Side-chain swaps in a minibinder against a VapA/VapB family protein

The target is a bacterial virulence-associated protein of the VapA/VapB family.

Target sequence: MNAPQTIDKQLIAHDFRVAMHGKLEPEKIEEATAALVASEKAYAANGSVASLIFYLKFQVNITDGKTFDGDAGGASSPGGGALFGHVYTDDLDRLYRDTVSFEFQATPVYLSILYFDSHSKLLGHFQSGAVSIVTGIGGGKGKWQ

Starting minibinder: SEEEIIEEFRRKAIERFGNDRSAERNFENSAKFFKEFFKGGEELLREALEGLLEDLEREARRQ

Backbone model:
């Protein structure tokens, strides 16, 4: 199935809310989940993930667009994998310009990367299928190039 | 060498996916990424490339 994601934005928002409880102000969590659910513009993307015991790197390439590179702490297994999905954002130029950090959520069903500006505002998100070497929640710094 | 390992896996990708431009592009982007990340770690690079081929094959079957 290769259509724009059937991934349930409500599920992703729920998982985000659970993950960020006590880590972000409640109002920032509310704003981010609302933006996540409301986003409709999708851009085809693919990427890569590489992991060591303590470090992960993500790369997400928007088709005919820019490439995100991000570094995170915490890893499940050394290895690598490929990512296939879509980046969702209502303002691609702002996503490219203002992304400074990210949060990732990986389950046996999906992998999501959520992109934030310096005020923890959600700028967009990448949704893909699961990657066997990554499960759990983490985050770090990254930018589009 | 890392280049020899990547070439070995490139041949495997061609065998499995033929001249699919999307698969080729994904392979080359990921291989470059893994080479930079695992720099000098040939066993780790090989493991990552094995994972890449499995993911590419799974994606091809979904389509």
């Amino acid at each position: 199935m290769n259509a724009p994601q059937t991934i349930d934005k409500q599920l992703i928002a729920h998982d985000f809310r659970v993950a960020m409880h006590g880590k972000l102000e409640p109002e920032k969590i509310e704003e981010a989940t609302a933006a996540l659910v409301a986003s409709e513009k999708a851009y085809a993307a693919n990427g890569s993930v590489a992991s060591l015991i303590f470090y992960l790197k993500f790369q997400v390439n928007i088709t005919d667009g820019k490439t995100f590179d991000g570094d995170a702490g915490g890893a499940s297994s050394p290895g690598g994998g490929a990512l296939f999905g879509h980046v969702y954002t209502d303002d691609l130029d702002r996503l490219y310009r203002d992304t400074v950090s990210f949060e990732f959520q990986a389950t046996p069903v999906y992998l999501s990367i959520l992109y934030f500006d310096s005020h923890s505002k959600l700028l967009g998100h990448f949704q893909s299928g699961a990657v066997s070497i990554v499960t759990g929640i983490g985050g770090g710094k990254g930018k589009w190039q | 060498s890392e280049e020899e390992i990547i070439e070995e896996f490139r041949r495997k990708a061609i065998e499995r996916f033929g001249n699919d431009r999307s698969a080729e592009r994904n392979f080359e982007n990921s291989a470059k990424f893994f080479k930079e990340f695992f720099k000098g770690g040939e066993e780790l690079l090989r493991e990552a490339l094995e994972g890449l081929l499995e993911d590419l094959e799974r994606e091809a079957r979904r389509q």

Every structure and every effect on binding described here is computed rather than measured.

1. Does F33K confer improved recognition of the target? No; predicted recognition is about the same, and the starting design remains the parent. F33, in binder helix 2, lies across target strand residues S48, V49, A50, K57, F58 and Q59. Lysine keeps only the Q59 contact but adds a salt bridge to target D69, which may offset the lost packing.

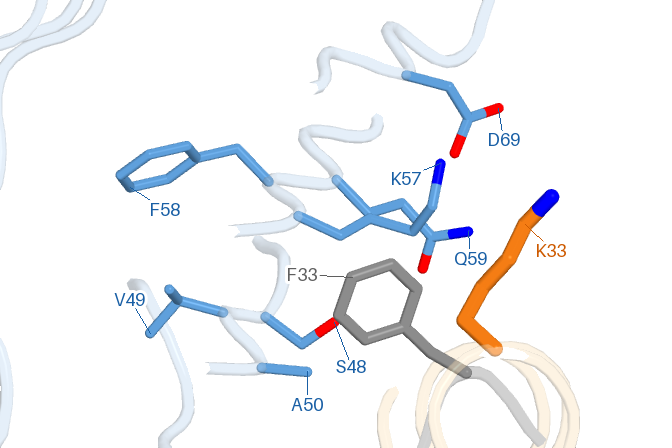
F33K beside target S48, A50, K57, Q59 and D69, with the old side chain gray, the new one orange and target residues blue. Here and below, any dashes link polar atoms that lie close in one sampled model; the text follows the consensus of the predictions, so the two can differ.

2. Is binding enhanced by the G51Q swap? Yes, predicted binding is enhanced, and this candidate becomes the parent. Glycine and glutamine at this helix 3 position both only graze target G80, so the contacts do not explain the gain. Glutamine favors helices more than glycine does and may steady this one.

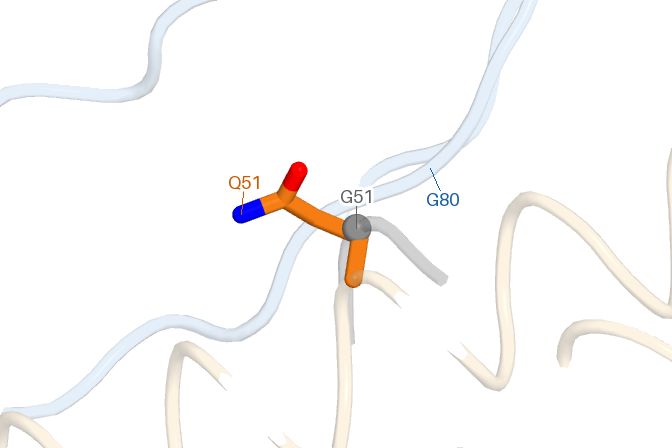
G51Q next to target G80.

3. Does the candidate with G41R and D55Q lose affinity for the target? Yes, much of its predicted affinity is lost. Binder loop position 41 makes no lasting contact before or after. In helix 3, D55 rests against target A82 and hydrogen-bonds to its backbone, whereas Q55 has no stable partner and the binder shifts position. Losing that anchor is a plausible cause, though this pair cannot separate the swaps.

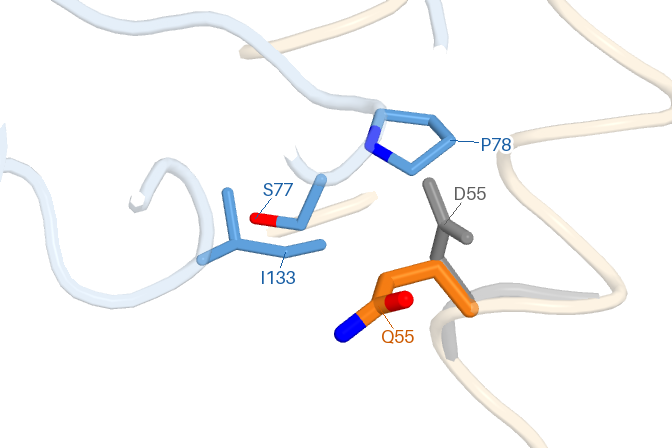
D55Q with the parent overlaid on the new pose, near target S77, P78 and I133.

4. Do F34I and L56Y together improve recognition? No; modelled recognition is essentially unaffected. In helix 2, F34 lies against target A50, G80 and G81, which the smaller isoleucine only brushes. In helix 3, tyrosine keeps the leucine's contact with target F84 and also reaches A82. A loss at one site may balance a gain at the other, and neither swap is kept.

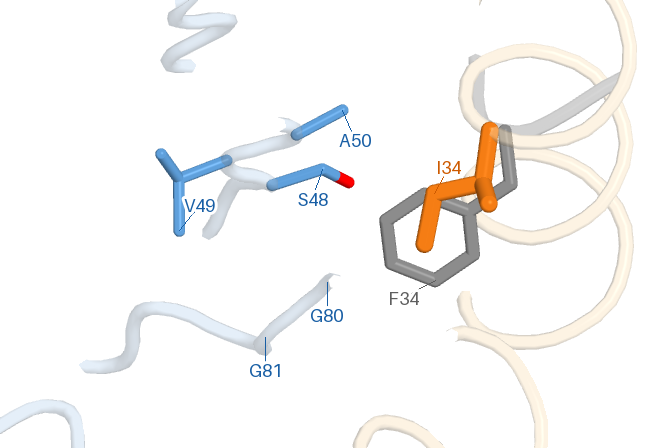
F34I facing target S48, V49, A50, G80 and G81.

5. Is binding enhanced by N29Q with D55E? No, predicted binding is greatly diminished. In the parent, N29 of helix 2 sits loosely by target N46, Q59 and N61, while D55 bonds to the backbone of target A82. The candidate cannot be placed reliably on the target, so its contacts are unknown and neither swap can be singled out.

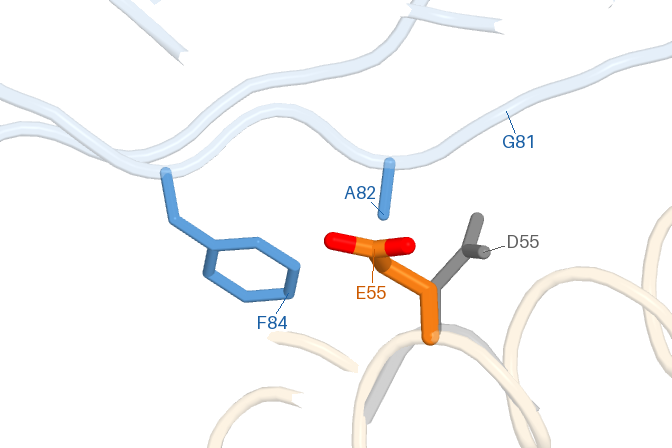
D55E with the candidate overlaid on the parent's pose, beside target G81, A82 and F84.

6. Does the L52F candidate lose affinity? Yes, its computed affinity falls sharply. Binder L52, in helix 3, hardly reaches target A82, and phenylalanine makes firmer contact there. Elsewhere, however, binder N26 loses its hydrogen bond and packing with target N46, and binder F34 leaves target G81. In this parent, the larger ring may disturb the seating of helix 2.

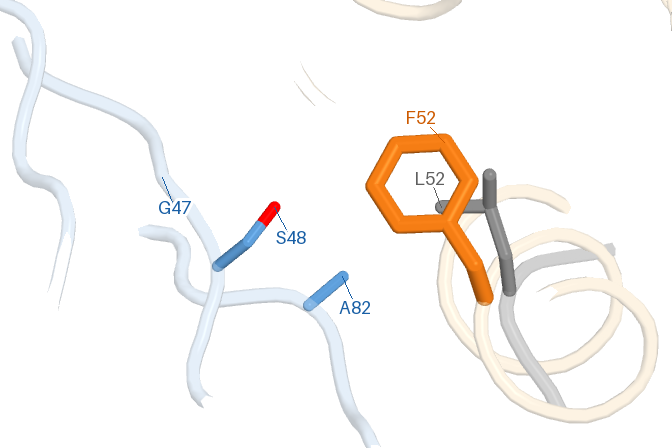
L52F near target G47, S48 and A82.

7. Do E24L and D55S confer improved recognition? No, predicted recognition worsens greatly. Position 24, in helix 2, has no steady contact with either side chain. S55 retains the aspartate's packing on target A82 and its hydrogen bond to that backbone, so the contacts leave the drop unexplained. Each swap removes a negative charge, and either could contribute.

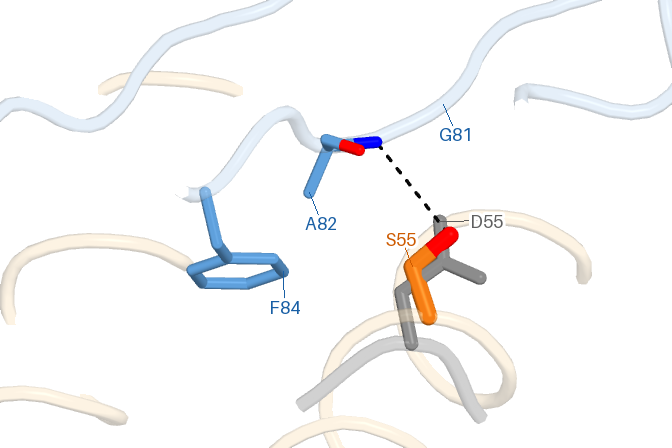
D55S beside target G81, A82 and F84.

8. Is binding enhanced by D55Q alone? No, it is predicted to be much weaker, so this swap is costly even without G41R. Glutamine here keeps the aspartate's contacts with target A82 and adds packing on G81, but binder N26 parts from target N46. The longer side chain may fit locally at the expense of contacts on the other helix.

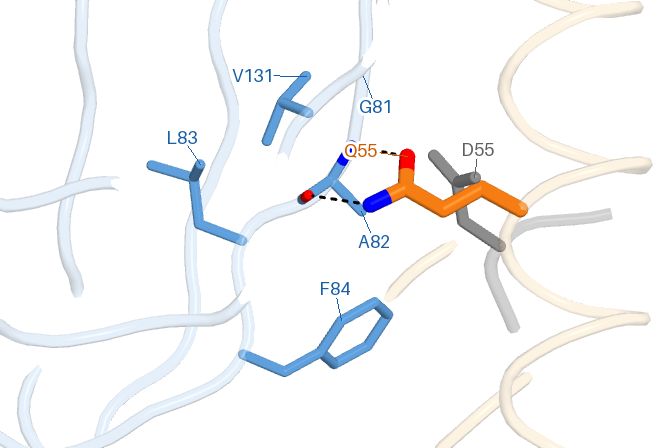
D55Q among target G81, A82, L83, F84 and V131.

9. Does the candidate with N26I and F38D lose affinity? Yes, the expected loss is large. Both swaps lie in helix 2. I26 still touches target N46 and F84 but cannot form the asparagine's hydrogen bond to N46. F38 covers target A50, L52 and G79, whereas D38 holds none of them. A carboxylate probably suits that nonpolar patch poorly, although both swaps may matter.

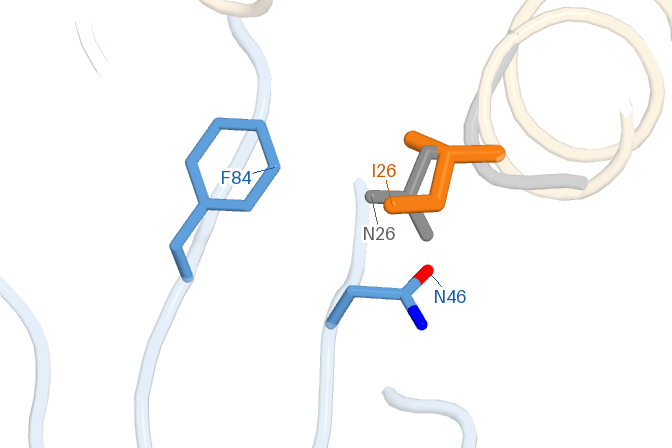
N26I beside target N46 and F84.

10. Does S22E improve recognition of the target? No; computed recognition hardly changes, and the swap is not kept. Neither serine nor glutamate at this helix 2 position makes a lasting target contact, which may be why the added charge is tolerated.

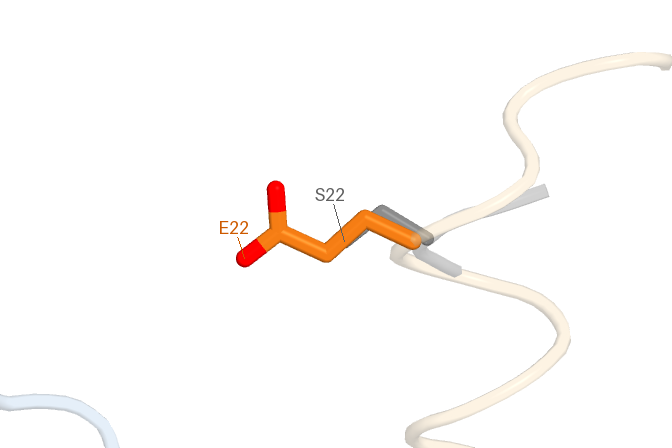
S22E, with no target residue near enough to be drawn.

11. Is binding enhanced by F33Q with R62L? No, modelled binding is strongly diminished. Q33 hydrogen-bonds to target S48 and touches K57, but gives up the rest of the ring's broad footprint, and binder N26 loses its bond to target N46. In helix 3, R62 only skims target P4, and leucine makes no steady contact. Reduced packing without the salt bridge of K33 is a plausible cause, but R62L cannot be excluded.

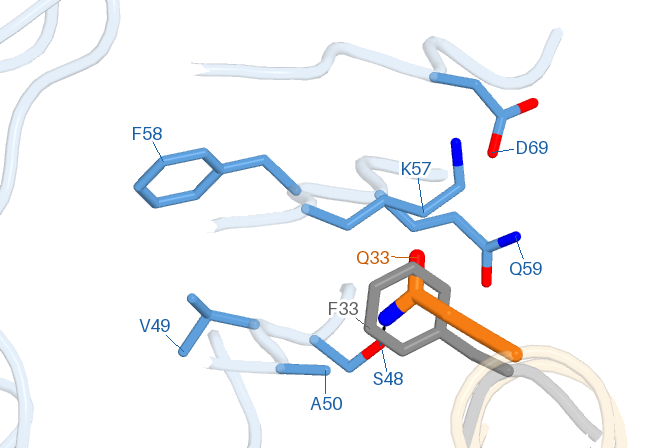
F33Q over target S48, V49, A50, K57, F58, Q59 and D69.

12. Does the L56S candidate lose affinity? Yes, predicted affinity drops steeply. Binder L56, in helix 3, rests against the ring of target F84, which the small, polar serine scarcely reaches. Since tyrosine is tolerated here alongside F34I, the position appears to need a bulky side chain that can cover F84.

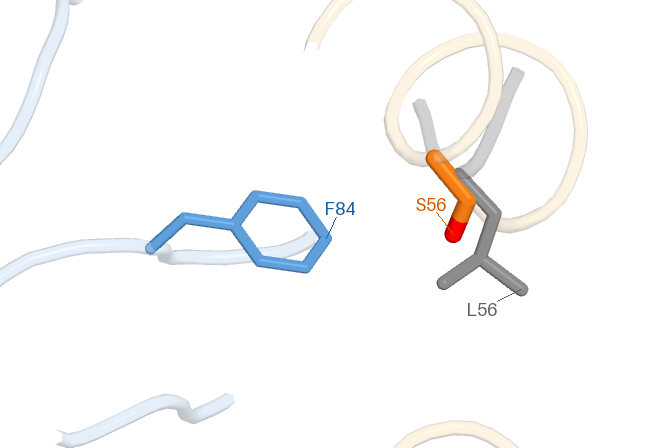
L56S next to target F84.

13. Does D55A confer improved recognition? No, predicted recognition worsens, though less than with the other candidates altered at this position. Alanine touches target F84 but gives up the aspartate's packing and hydrogen bond at A82. That bond cannot be the whole story, because serine and glutamine can keep it in candidates that fare worse. Aspartate's particular length and charge may both count.

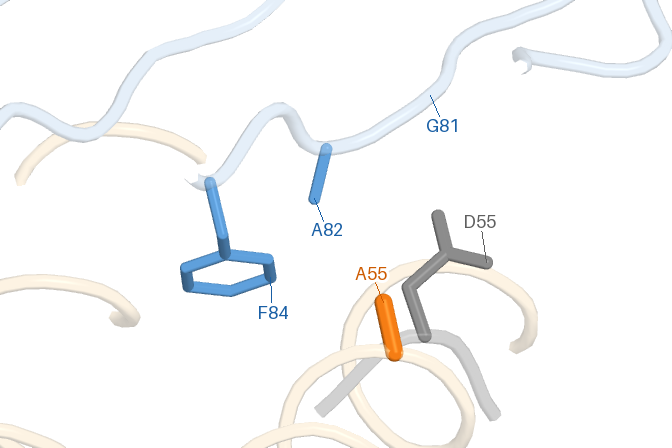
D55A beside target G81, A82 and F84.

14. Is binding enhanced by F33M with L52F? Yes, computed binding is enhanced, and both swaps join G51Q in the new parent. Flexible, nonpolar M33 keeps the ring's contacts except target F58, while F52 goes beyond the leucine's light touch to press on target S48 and A82. Binder N26 again loses its bond to target N46, but binder S22 now bonds to N46, and binder R25 to the backbone of target I62. Since L52F alone is costly, methionine may let the helices settle around the new ring; F33M is not tested by itself.

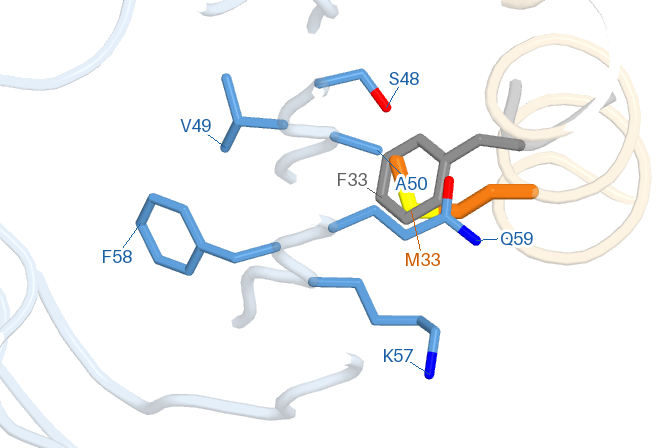
F33M over target S48, V49, A50, K57, F58 and Q59.

15. Does the F38E candidate lose affinity? Yes, it is predicted to bind far more weakly than its parent. The ring of F38, in helix 2, covers target A50, L52 and G79, and glutamate finds no stable contact. This single swap echoes the pair containing F38D and supports the inference that the patch favors a nonpolar partner over an acid.

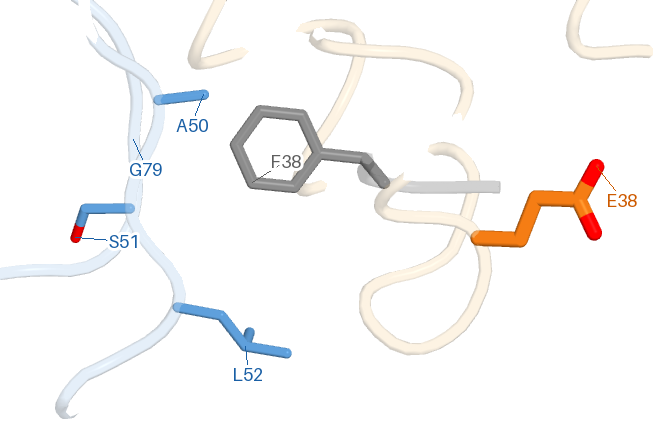
F38E near target A50, S51, L52 and G79.

16. Does S30H improve recognition? No, modelled recognition is far worse. S30, in helix 2, hydrogen-bonds to target S48. Histidine keeps that bond and adds others to target N46, Q59 and N61, yet binder S22 and R25 lose theirs to target N46 and I62. The larger side chain may push the start of the helix away, outweighing its own new bonds.

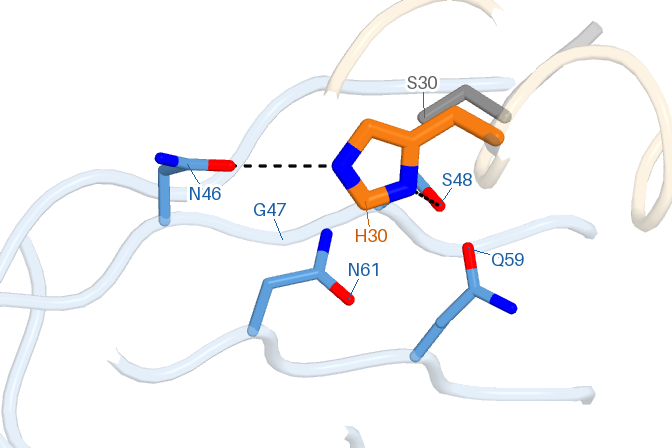
S30H among target N46, G47, S48, Q59 and N61.

17. Is binding enhanced by S22G with F34Y? No, expected binding is greatly diminished. Both sit in helix 2. G22 keeps a backbone hydrogen bond to target N46 but lacks the serine's side-chain bond. Y34 stays against target A50 and G80, loses packing on S48, and bonds to the backbone of V49 and G81. Glycine may loosen the helix, or burying the hydroxyl may cost more than its bonds repay.

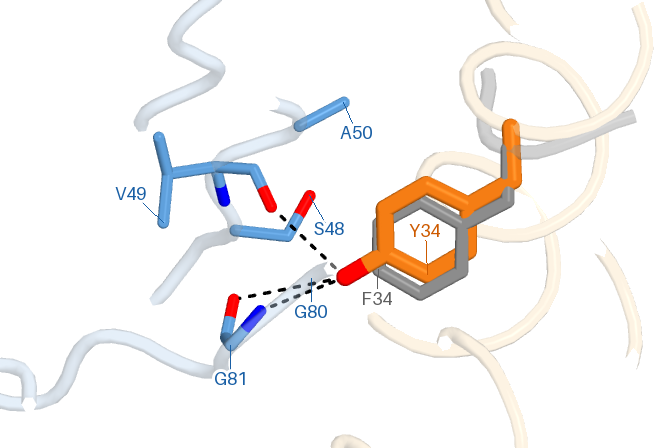
F34Y facing target S48, V49, A50, G80 and G81.

The best design overall is candidate 14, which carries F33M, G51Q and L52F. Its interface is confidently modelled, and it is predicted to bind far better than the starting design.

Final minibinder: SEEEIIEEFRRKAIERFGNDRSAERNFENSAKMFKEFFKGGEELLREALEQFLEDLEREARRQ

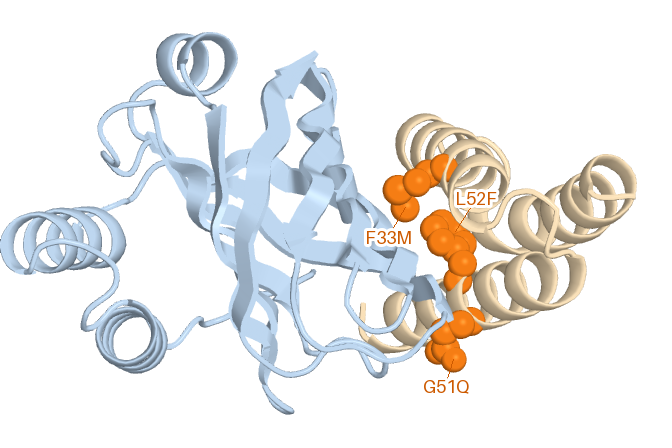
The whole final complex, with the target pale blue, the binder pale orange and the side chains changed by F33M, G51Q and L52F as orange spheres.

The predictions favor a binder that lays large nonpolar side chains over the target's strands, where alanine and glycine leave room for them. On helix 2, M33, F34, F38 and the untested F37 gather around target A50, with F37 and F38 also covering target L52. On helix 3, they favor a bulky residue at 56 against target F84, glutamine over glycine at 51, and aspartate at 55 against the backbone of target A82. Binder F52 is favored alongside M33, but not alongside F33.

Toward the start of helix 2, the favored design is polar: a small S30 bonds to target S48, while S22, R25, N26 and N29 form hydrogen bonds around target N46, N61 and I62. The predictions argue against an acid at binder position 38, serine at 56, histidine at 30 and replacing D55. Added contacts at one position are no guarantee of better predicted binding, especially when others are lost elsewhere.